# Fitting a nanobody to an acidic surface on inorganic diphosphatase

An aspartate-rich surface poses a chemical problem: its carboxylates give up water reluctantly, so a binder that covers them must offer something in exchange. The site considered here, on the inorganic diphosphatase of *Plesiocystis pacifica*, mixes acidic loops with prolines and nonpolar strand residues.

Target: MRVEVPRGSFVKRRPDGSVDFVSPLPSPFDYGSIEDTLAPDGDPMDALILGRQRLVVGARVEVEVWGRVDMLDAGVPDPKCVCTIRGGGPPGERDWRRVWAFFARYVRLKSALNWVRGAARPTRLLGVTRHPRR

Starting nanobody: QVQLVESGGGLVRPGGSLRLSCAASGSDIIFYTLGWYRQAPGKQRELVARISYNGRTKYADSVKGRFTISRDNAKNAVYLQMNSLKPEDTAVYYCNALERVPEDEEYWGQGTQVTVSS

The two are predicted to dock like this:
């Protein structure tokens, strides 16, 4: 996974360093994309990393996937992997509650910002799915 | 976990059109990447068209401009509009669904026969 939004940042950056977008909330998680080529459609998968680590933009870390945030951004599917640093162990119940609470608030604020900017479609949280590791 | 059922295949003359449908059940397809593959006798299965969860499409060079993939998440379905059909399009067409998290899992339909013949 490559880090695009360090924990506490509002700004998502592209690989070339340019601003991709500005979030209405600071990310409580290190956020980025999974560069693993196991995704056959060729698109990078958005991901967030749970835990207390502080990572910098462009950091490359190995992660384990524990679940998915299922959301729509202005009507467009925008799923996120829920991850930990490899060897960090499974997320606890508090971690899952924090993920849910953040995205529930994020989609409401993003919908309001999109509406002000002329977008008609809301941003919605459809659910958070947990996938235990084997 | 997802079951896929193709329909709409049949016999058509060269230059004709067919629309293939794939109905999904068991899971919501909104976050899946969906596709159509085909296998002609004596050939390996090949990608025809693919549509990602975000709407991005990809087509085999041999079908570009003639075939259009689309999805209807509300109906849990994916479609392939095939126009200007040629004899070389004759094959069994398979619907495919890919779930991206936590591990890549592919699901396949049983296939529907398309025959383009005079």
């Amino acid at each position: 996974m490559r880090v695009e939004v360090p924990r506490g940042s509002f700004v998502k950056r592209r690989p070339d360093g340019s601003v991709d977008f500005v979030s209405p909330l600071p990310s409580p998680f290190d956020y980025g994309s999974i560069e693993d080529t196991l995704a056959p459609d060729g698109d990078p998968m958005d991901a967030l990393i749970l835990g207390r680590q502080r990572l910098v933009v462009g950091a490359r870390v190995e992660v384990e996937v524990w679940g998915r945030v299922d959301m729509l951004d202005a009507g467009v599917p925008d799923p996120k992997c829920v991850c930990t640093i490899r060897g960090g162990g499974p997320p606890g119940e508090r971690d899952w509650r924090r993920v849910w609470a953040f995205f529930a608030r994020y989609v409401r604020l993003k919908s309001a910002l999109n509406w002000v900017r002329g977008a008609a479609r809301p941003t919605r949280l459809l659910g958070v799915t947990r996938h235990p590791r084997r | 976990q997802v079951q896929l059922v193709e329909s709409g295949g049949g016999l058509v003359r060269p230059g004709g059109s067919l629309r293939l449908s794939c109905a999904a059940s068991g899971s919501d397809i909104i976050f899946y990447t969906l596709g159509w593959y085909r296998q002609a006798p004596g050939k390996q299965r090949e990608l025809v068209a693919r549509i990602s969860y975000n709407g991005r499409t990809k087509y085999a060079d041999s079908v570009k401009g003639r075939f259009t993939i689309s999805r209807d998440n509300a109906k849990n379905a994916v479609y392939l509009q095939m126009n200007s059909l040629k004899p070389e399009d004759t094959a069994v067409y398979y619907c495919n669904a890919l779930e991206r998290v936590p591990e890549d899992e592919e699901y396949w339909g049983q296939g529907t026969q398309v025959t383009v013949s005079s």

Structures and outcomes alike are computed, so every effect on binding is a judgment about a modelled interface, not a measurement. Numbering is sequential along each chain and follows no antibody scheme. Residues belong to the nanobody unless marked as the target's. Each trial is compared with the parent, the best design up to that point.

## CDR1 and its neighbours

Trial 1, I30T + F31L + S52E, ranks worse than the starting design. In the parent, I30 rests on target P77, F31 lies across target D70, M71, P77, P79 and L126, and S52 grazes target D41 and D43. The variant has no reliable pose. Reduced nonpolar coverage and a carboxylate placed near two aspartates are both plausible causes.

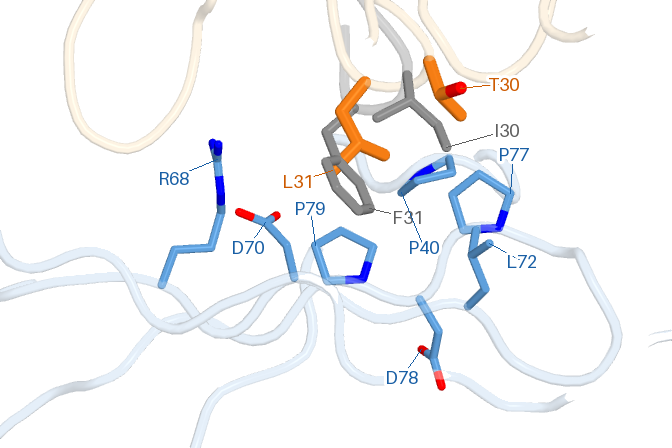
F31L and I30T near target P77 and P79, with old side chains gray, new ones orange and target residues blue. Dashes in these pictures mark polar contacts in a single prediction; the text follows the consensus of the predictions, so the two can differ.

Trial 2, F31L + S52A + R100N, is predicted to diminish binding, and again no dependable pose emerges. Besides losing the ring at 31 and the hydroxyl at 52, it removes R100 of CDR3, which forms a salt bridge with target D41, hydrogen-bonds to the backbone of target D43 and leans on target A39 and M45. Asparagine has neither that charge nor that reach, but the changes cannot be separated.

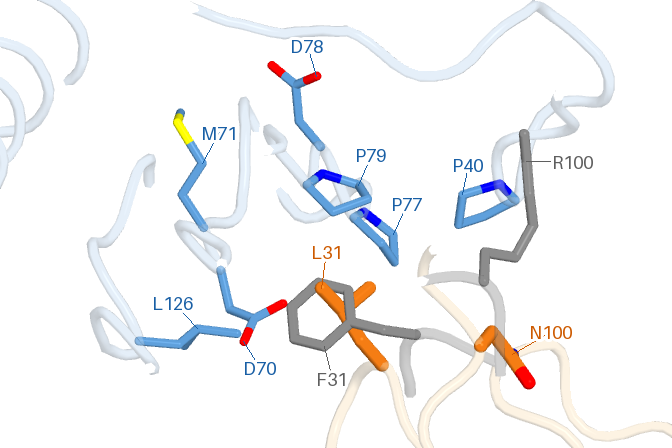
F31L and R100N, with target P40, D70, P77 and P79.

## The aromatic contacts and surrounding loops

In trial 3, Y53W ranks about the same, and the parent stays. Tyrosine and tryptophan at this CDR2 position both lie against target P77 and P79. Aromatic faces suit proline rings, and the larger one finds no additional partner here.

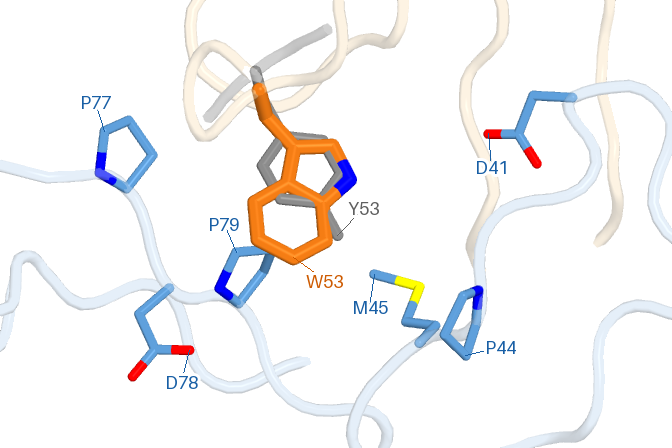
Y53W beside target P77 and P79.

Trial 4 combines N54D + L98R + P102S and ranks worse, with its placement uncertain. The parent's N54 only brushes target V76 and P77, while L98 sits on target P40 and P102 on target H131. Two nonpolar contact residues become polar and an acid is added facing an acidic site; any of these could contribute.

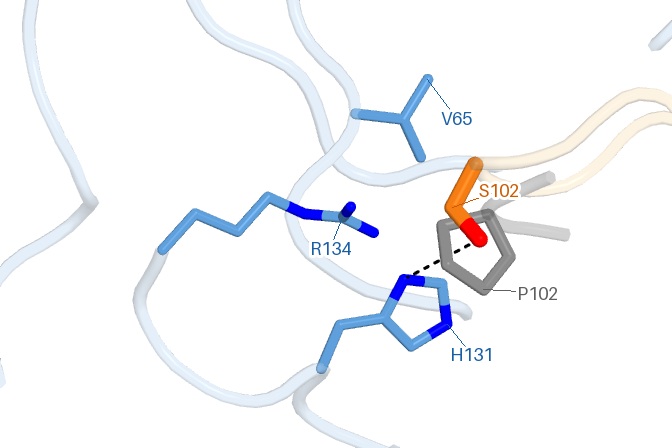
P102S near target V65, H131 and R134.

F31G alone, in trial 5, is predicted to diminish binding. Glycine removes the ring that spans the target's patch around P77, P79 and L126, and the complex cannot be placed with confidence. This single change suggests that F31 is an anchor, although added loop flexibility may also matter.

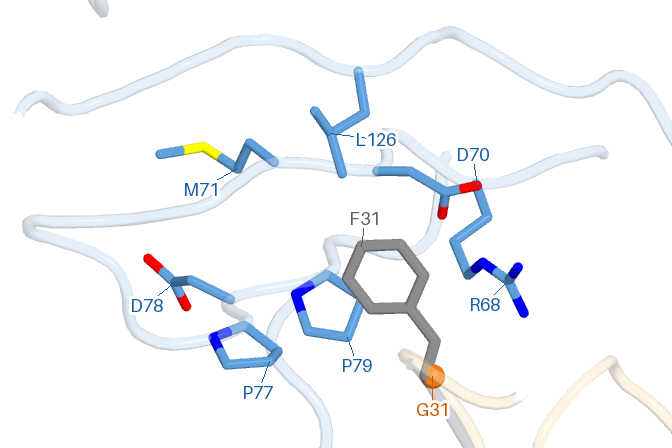
F31G laid onto the parent's pose, with target D70, P77, P79 and L126.

Trial 6, R50S + Y53F + P102M, ranks worse and yields no trustworthy pose. Serine is probably too short to replace R50, which lies against target D41 and hydrogen-bonds to its backbone. Phenylalanine keeps a ring at 53, while methionine replaces the rigid proline that meets target H131. Their individual effects are unknown.

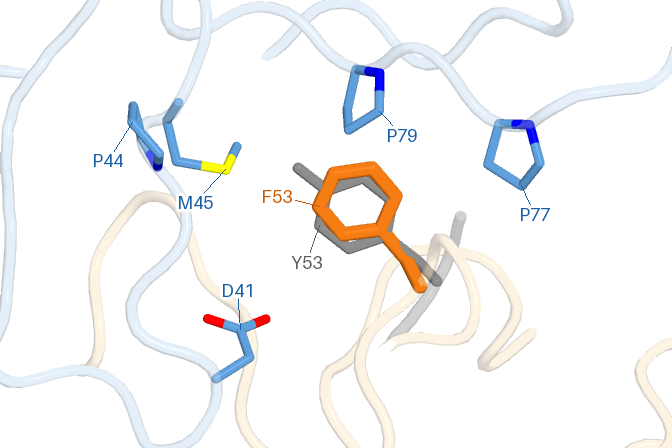
Y53F near target M45, P77 and P79.

## The CDR3 side of the interface

For trial 7, E99Q + R100Y + E106D, the prediction is diminished binding. E106 has no lasting target contact, but E99 pairs with target R68 and R100 with target D41. Neutralizing both salt bridges at once may explain why no convincing pose is found.

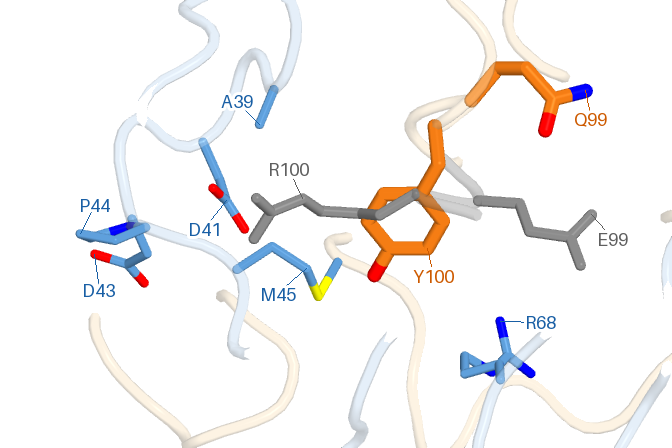
R100Y and E99Q laid onto the parent's pose, with target D41, D43 and R68.

Trial 8, Y53N + E99Y + R100V, also ranks worse. It removes the same two charges, along with the ring that covers target P77 and P79. With the pose unresolved, the loss cannot be assigned to one position.

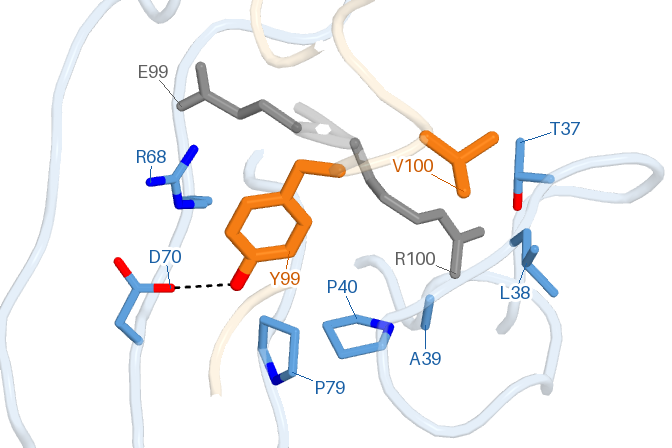
R100V and E99Y, with target A39, P40 and R68.

In trial 9, L98P by itself ranks worse and leaves the docking in doubt. Leucine had rested on target P40. Proline is shorter, lacks a backbone NH and restricts the chain, so it may distort the base of CDR3.

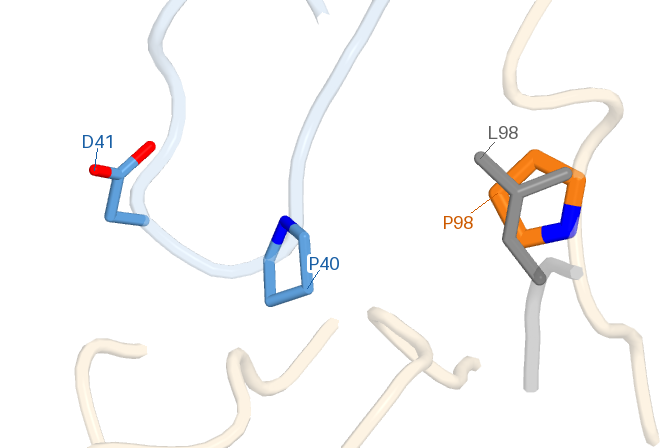
L98P beside target P40 and D41.

Trial 10, N54R + L98Y + V101L, is predicted to boost binding and becomes the parent. Where N54 made only glancing contact, R54 forms salt bridges with target D46 and D78 and lies against target D43. V101 touched target M45, G67 and R68; L101 keeps M45, reaches target I34 and C81, and makes a backbone hydrogen bond to target R68. P102 also settles against target G67 and R68.

There are losses too. Y98 has no steady contact, F31 leaves target M71, and T33 and R50 lose their hydrogen bonds to target D41. Charge pairing and fuller nonpolar packing probably outweigh these, though neither is tested alone.

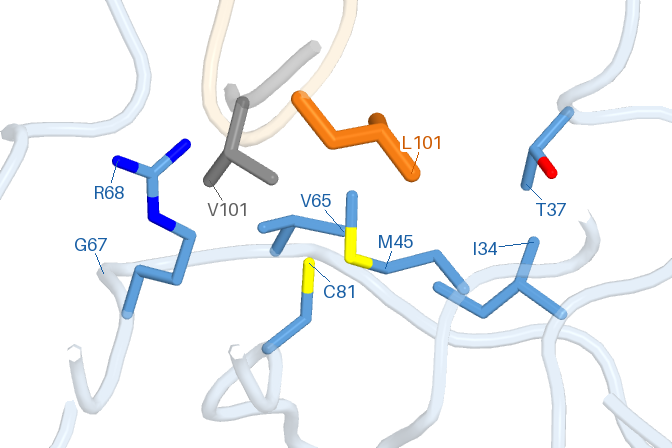
V101L among target I34, M45, R68 and C81.

## The rim and the acidic loop

Trial 11, D28S + I30L + D104R, ranks better and is carried forward. The contacts do not explain why: L30 meets target P77 just as I30 did, and positions 28 and 104 make no steady contact before or after. Removing two acids and adding an arginine may improve long-range attraction to the site.

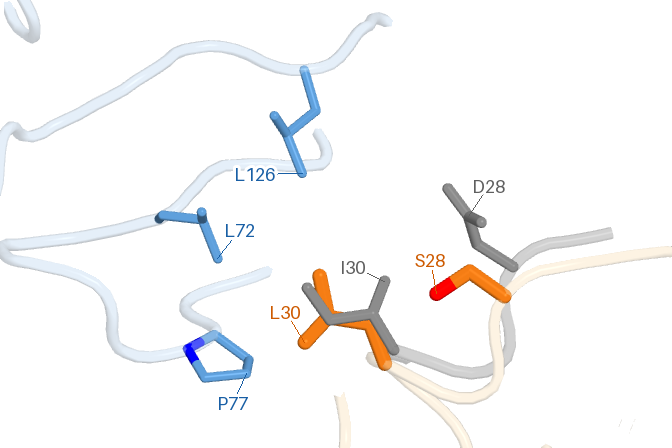
I30L and D28S, with target L72, P77 and L126.

R100P, the only change in trial 12, is predicted to boost binding and is kept. In this parent, R100 no longer holds target D41 and instead pairs with target D36. Proline gives up that bridge and sits against target M45. Y98 gains a hydrogen bond to target D36 and contact with target L38, and R50 regains contact with target D41. Meanwhile S52 loses a hydrogen bond to target D43, Y53 leaves target M45, and K58 stops packing against target D41.

Proline may hold CDR3 in a shape that fits this surface. The earlier replacements of R100 came with other changes and in a different parent, so they never showed that arginine is indispensable.

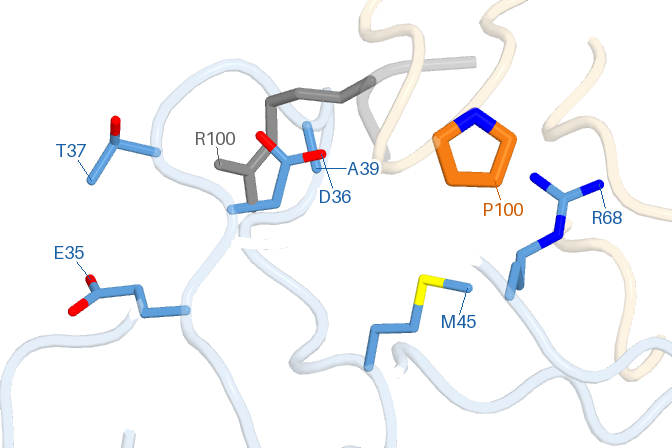
R100P near target D36, A39 and M45.

Trial 13, T33S + S52N + Y53W, ranks better, giving a new parent. T33 and S52 had only skimmed target P40 and D43, respectively. Now S33 hydrogen-bonds to target D41 and N52 to target D43, supplying neutral donors to the acidic loop. W53 adds target M45 to its two proline contacts, while R54 ends up near the like charge of target K80. Y53W alone made no clear difference earlier, so the gain may come from the hydrogen bonds or from the combination.

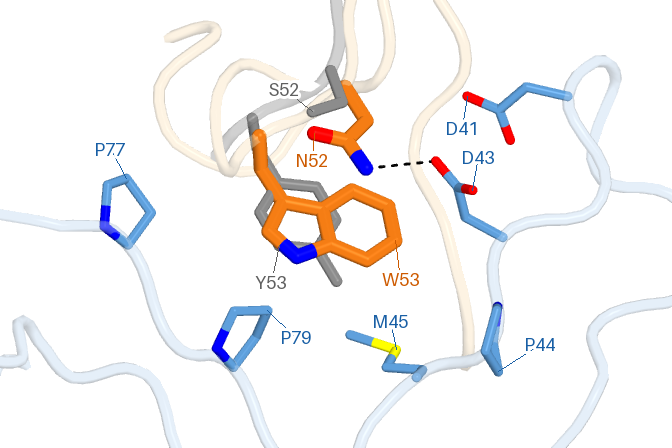
Y53W and S52N, with target D43, M45, P77 and P79.

With K58N, trial 14 ranks level with the parent, which is retained. Lysine hydrogen-bonds to the backbone of target D41, whereas asparagine makes no lasting contact. That bond seems to contribute little.

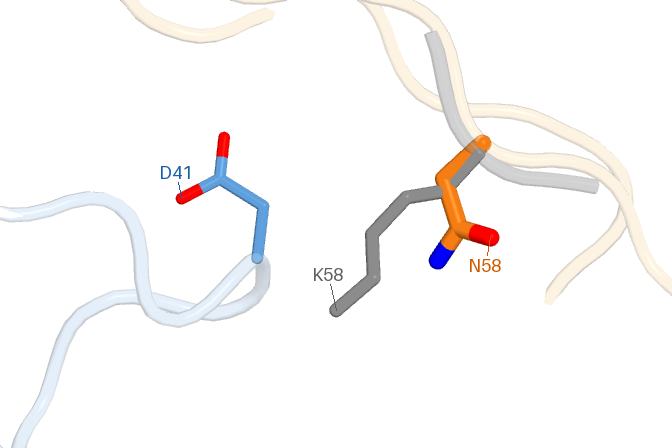
K58N near target D41.

Trial 15, R54G + L101I + R104H, ranks worse and is not kept. Glycine forfeits the salt bridges to target D46 and D78 and merely grazes target V76 and P77. I101 keeps target D36 and C81, exchanges target I34 for M45 and V65, and moves its backbone hydrogen bond from target R68 to D36. R104, by now lying on target D36 and L38, gives way to a histidine that hydrogen-bonds to the former and still touches the latter. Since those two positions stay engaged, losing R54 is the likeliest cause, though it is not isolated.

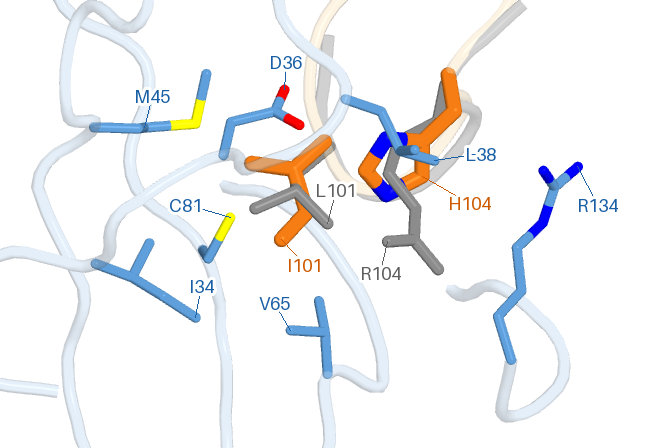
L101I and R104H, with target I34, D36, L38 and C81.

## The assembled interface

The best design overall comes from trial 13 and carries D28S + I30L + T33S + S52N + Y53W + N54R + L98Y + R100P + V101L + D104R. It ranks far better than the start, although its predicted interface is only moderately confident.

Final nanobody: QVQLVESGGGLVRPGGSLRLSCAASGSSILFYSLGWYRQAPGKQRELVARINWRGRTKYADSVKGRFTISRDNAKNAVYLQMNSLKPEDTAVYYCNAYEPLPEREEYWGQGTQVTVSS

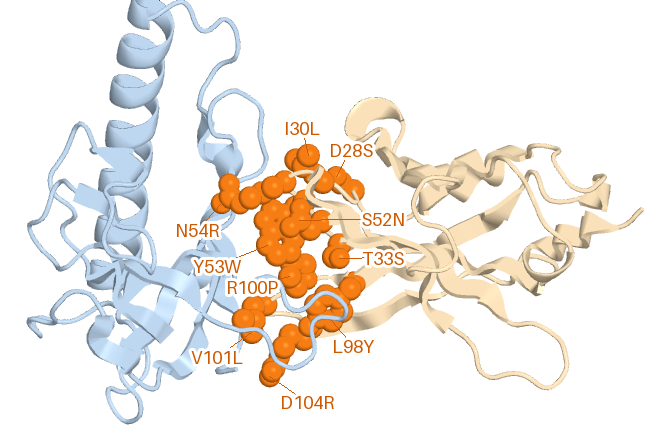
The final complex, with the target pale blue, the nanobody pale orange and side chains that differ from the start as orange spheres.

## What the site asks of a binder

The predictions favor aromatic rings at 31 and 53 over the target's P77 and P79. Around the target's aspartates they favor cations and hydrogen-bond donors: R54 for D46 and D78, N52 and R56 for D43, and S33 and R50 for D41. In CDR3, they favor Y98 along target D36 to P40, proline at 100 against target M45, and leucine at 101 against target I34 and C81. Near target H131 and R134, P102 provides packing and E103 a complementary negative charge.

The predictions disfavor stripping the side chain from 31 or placing proline at 98. Less certainly, because these changes came in groups, they argue against acids at 52 or 54 and against removing the arginine at 54.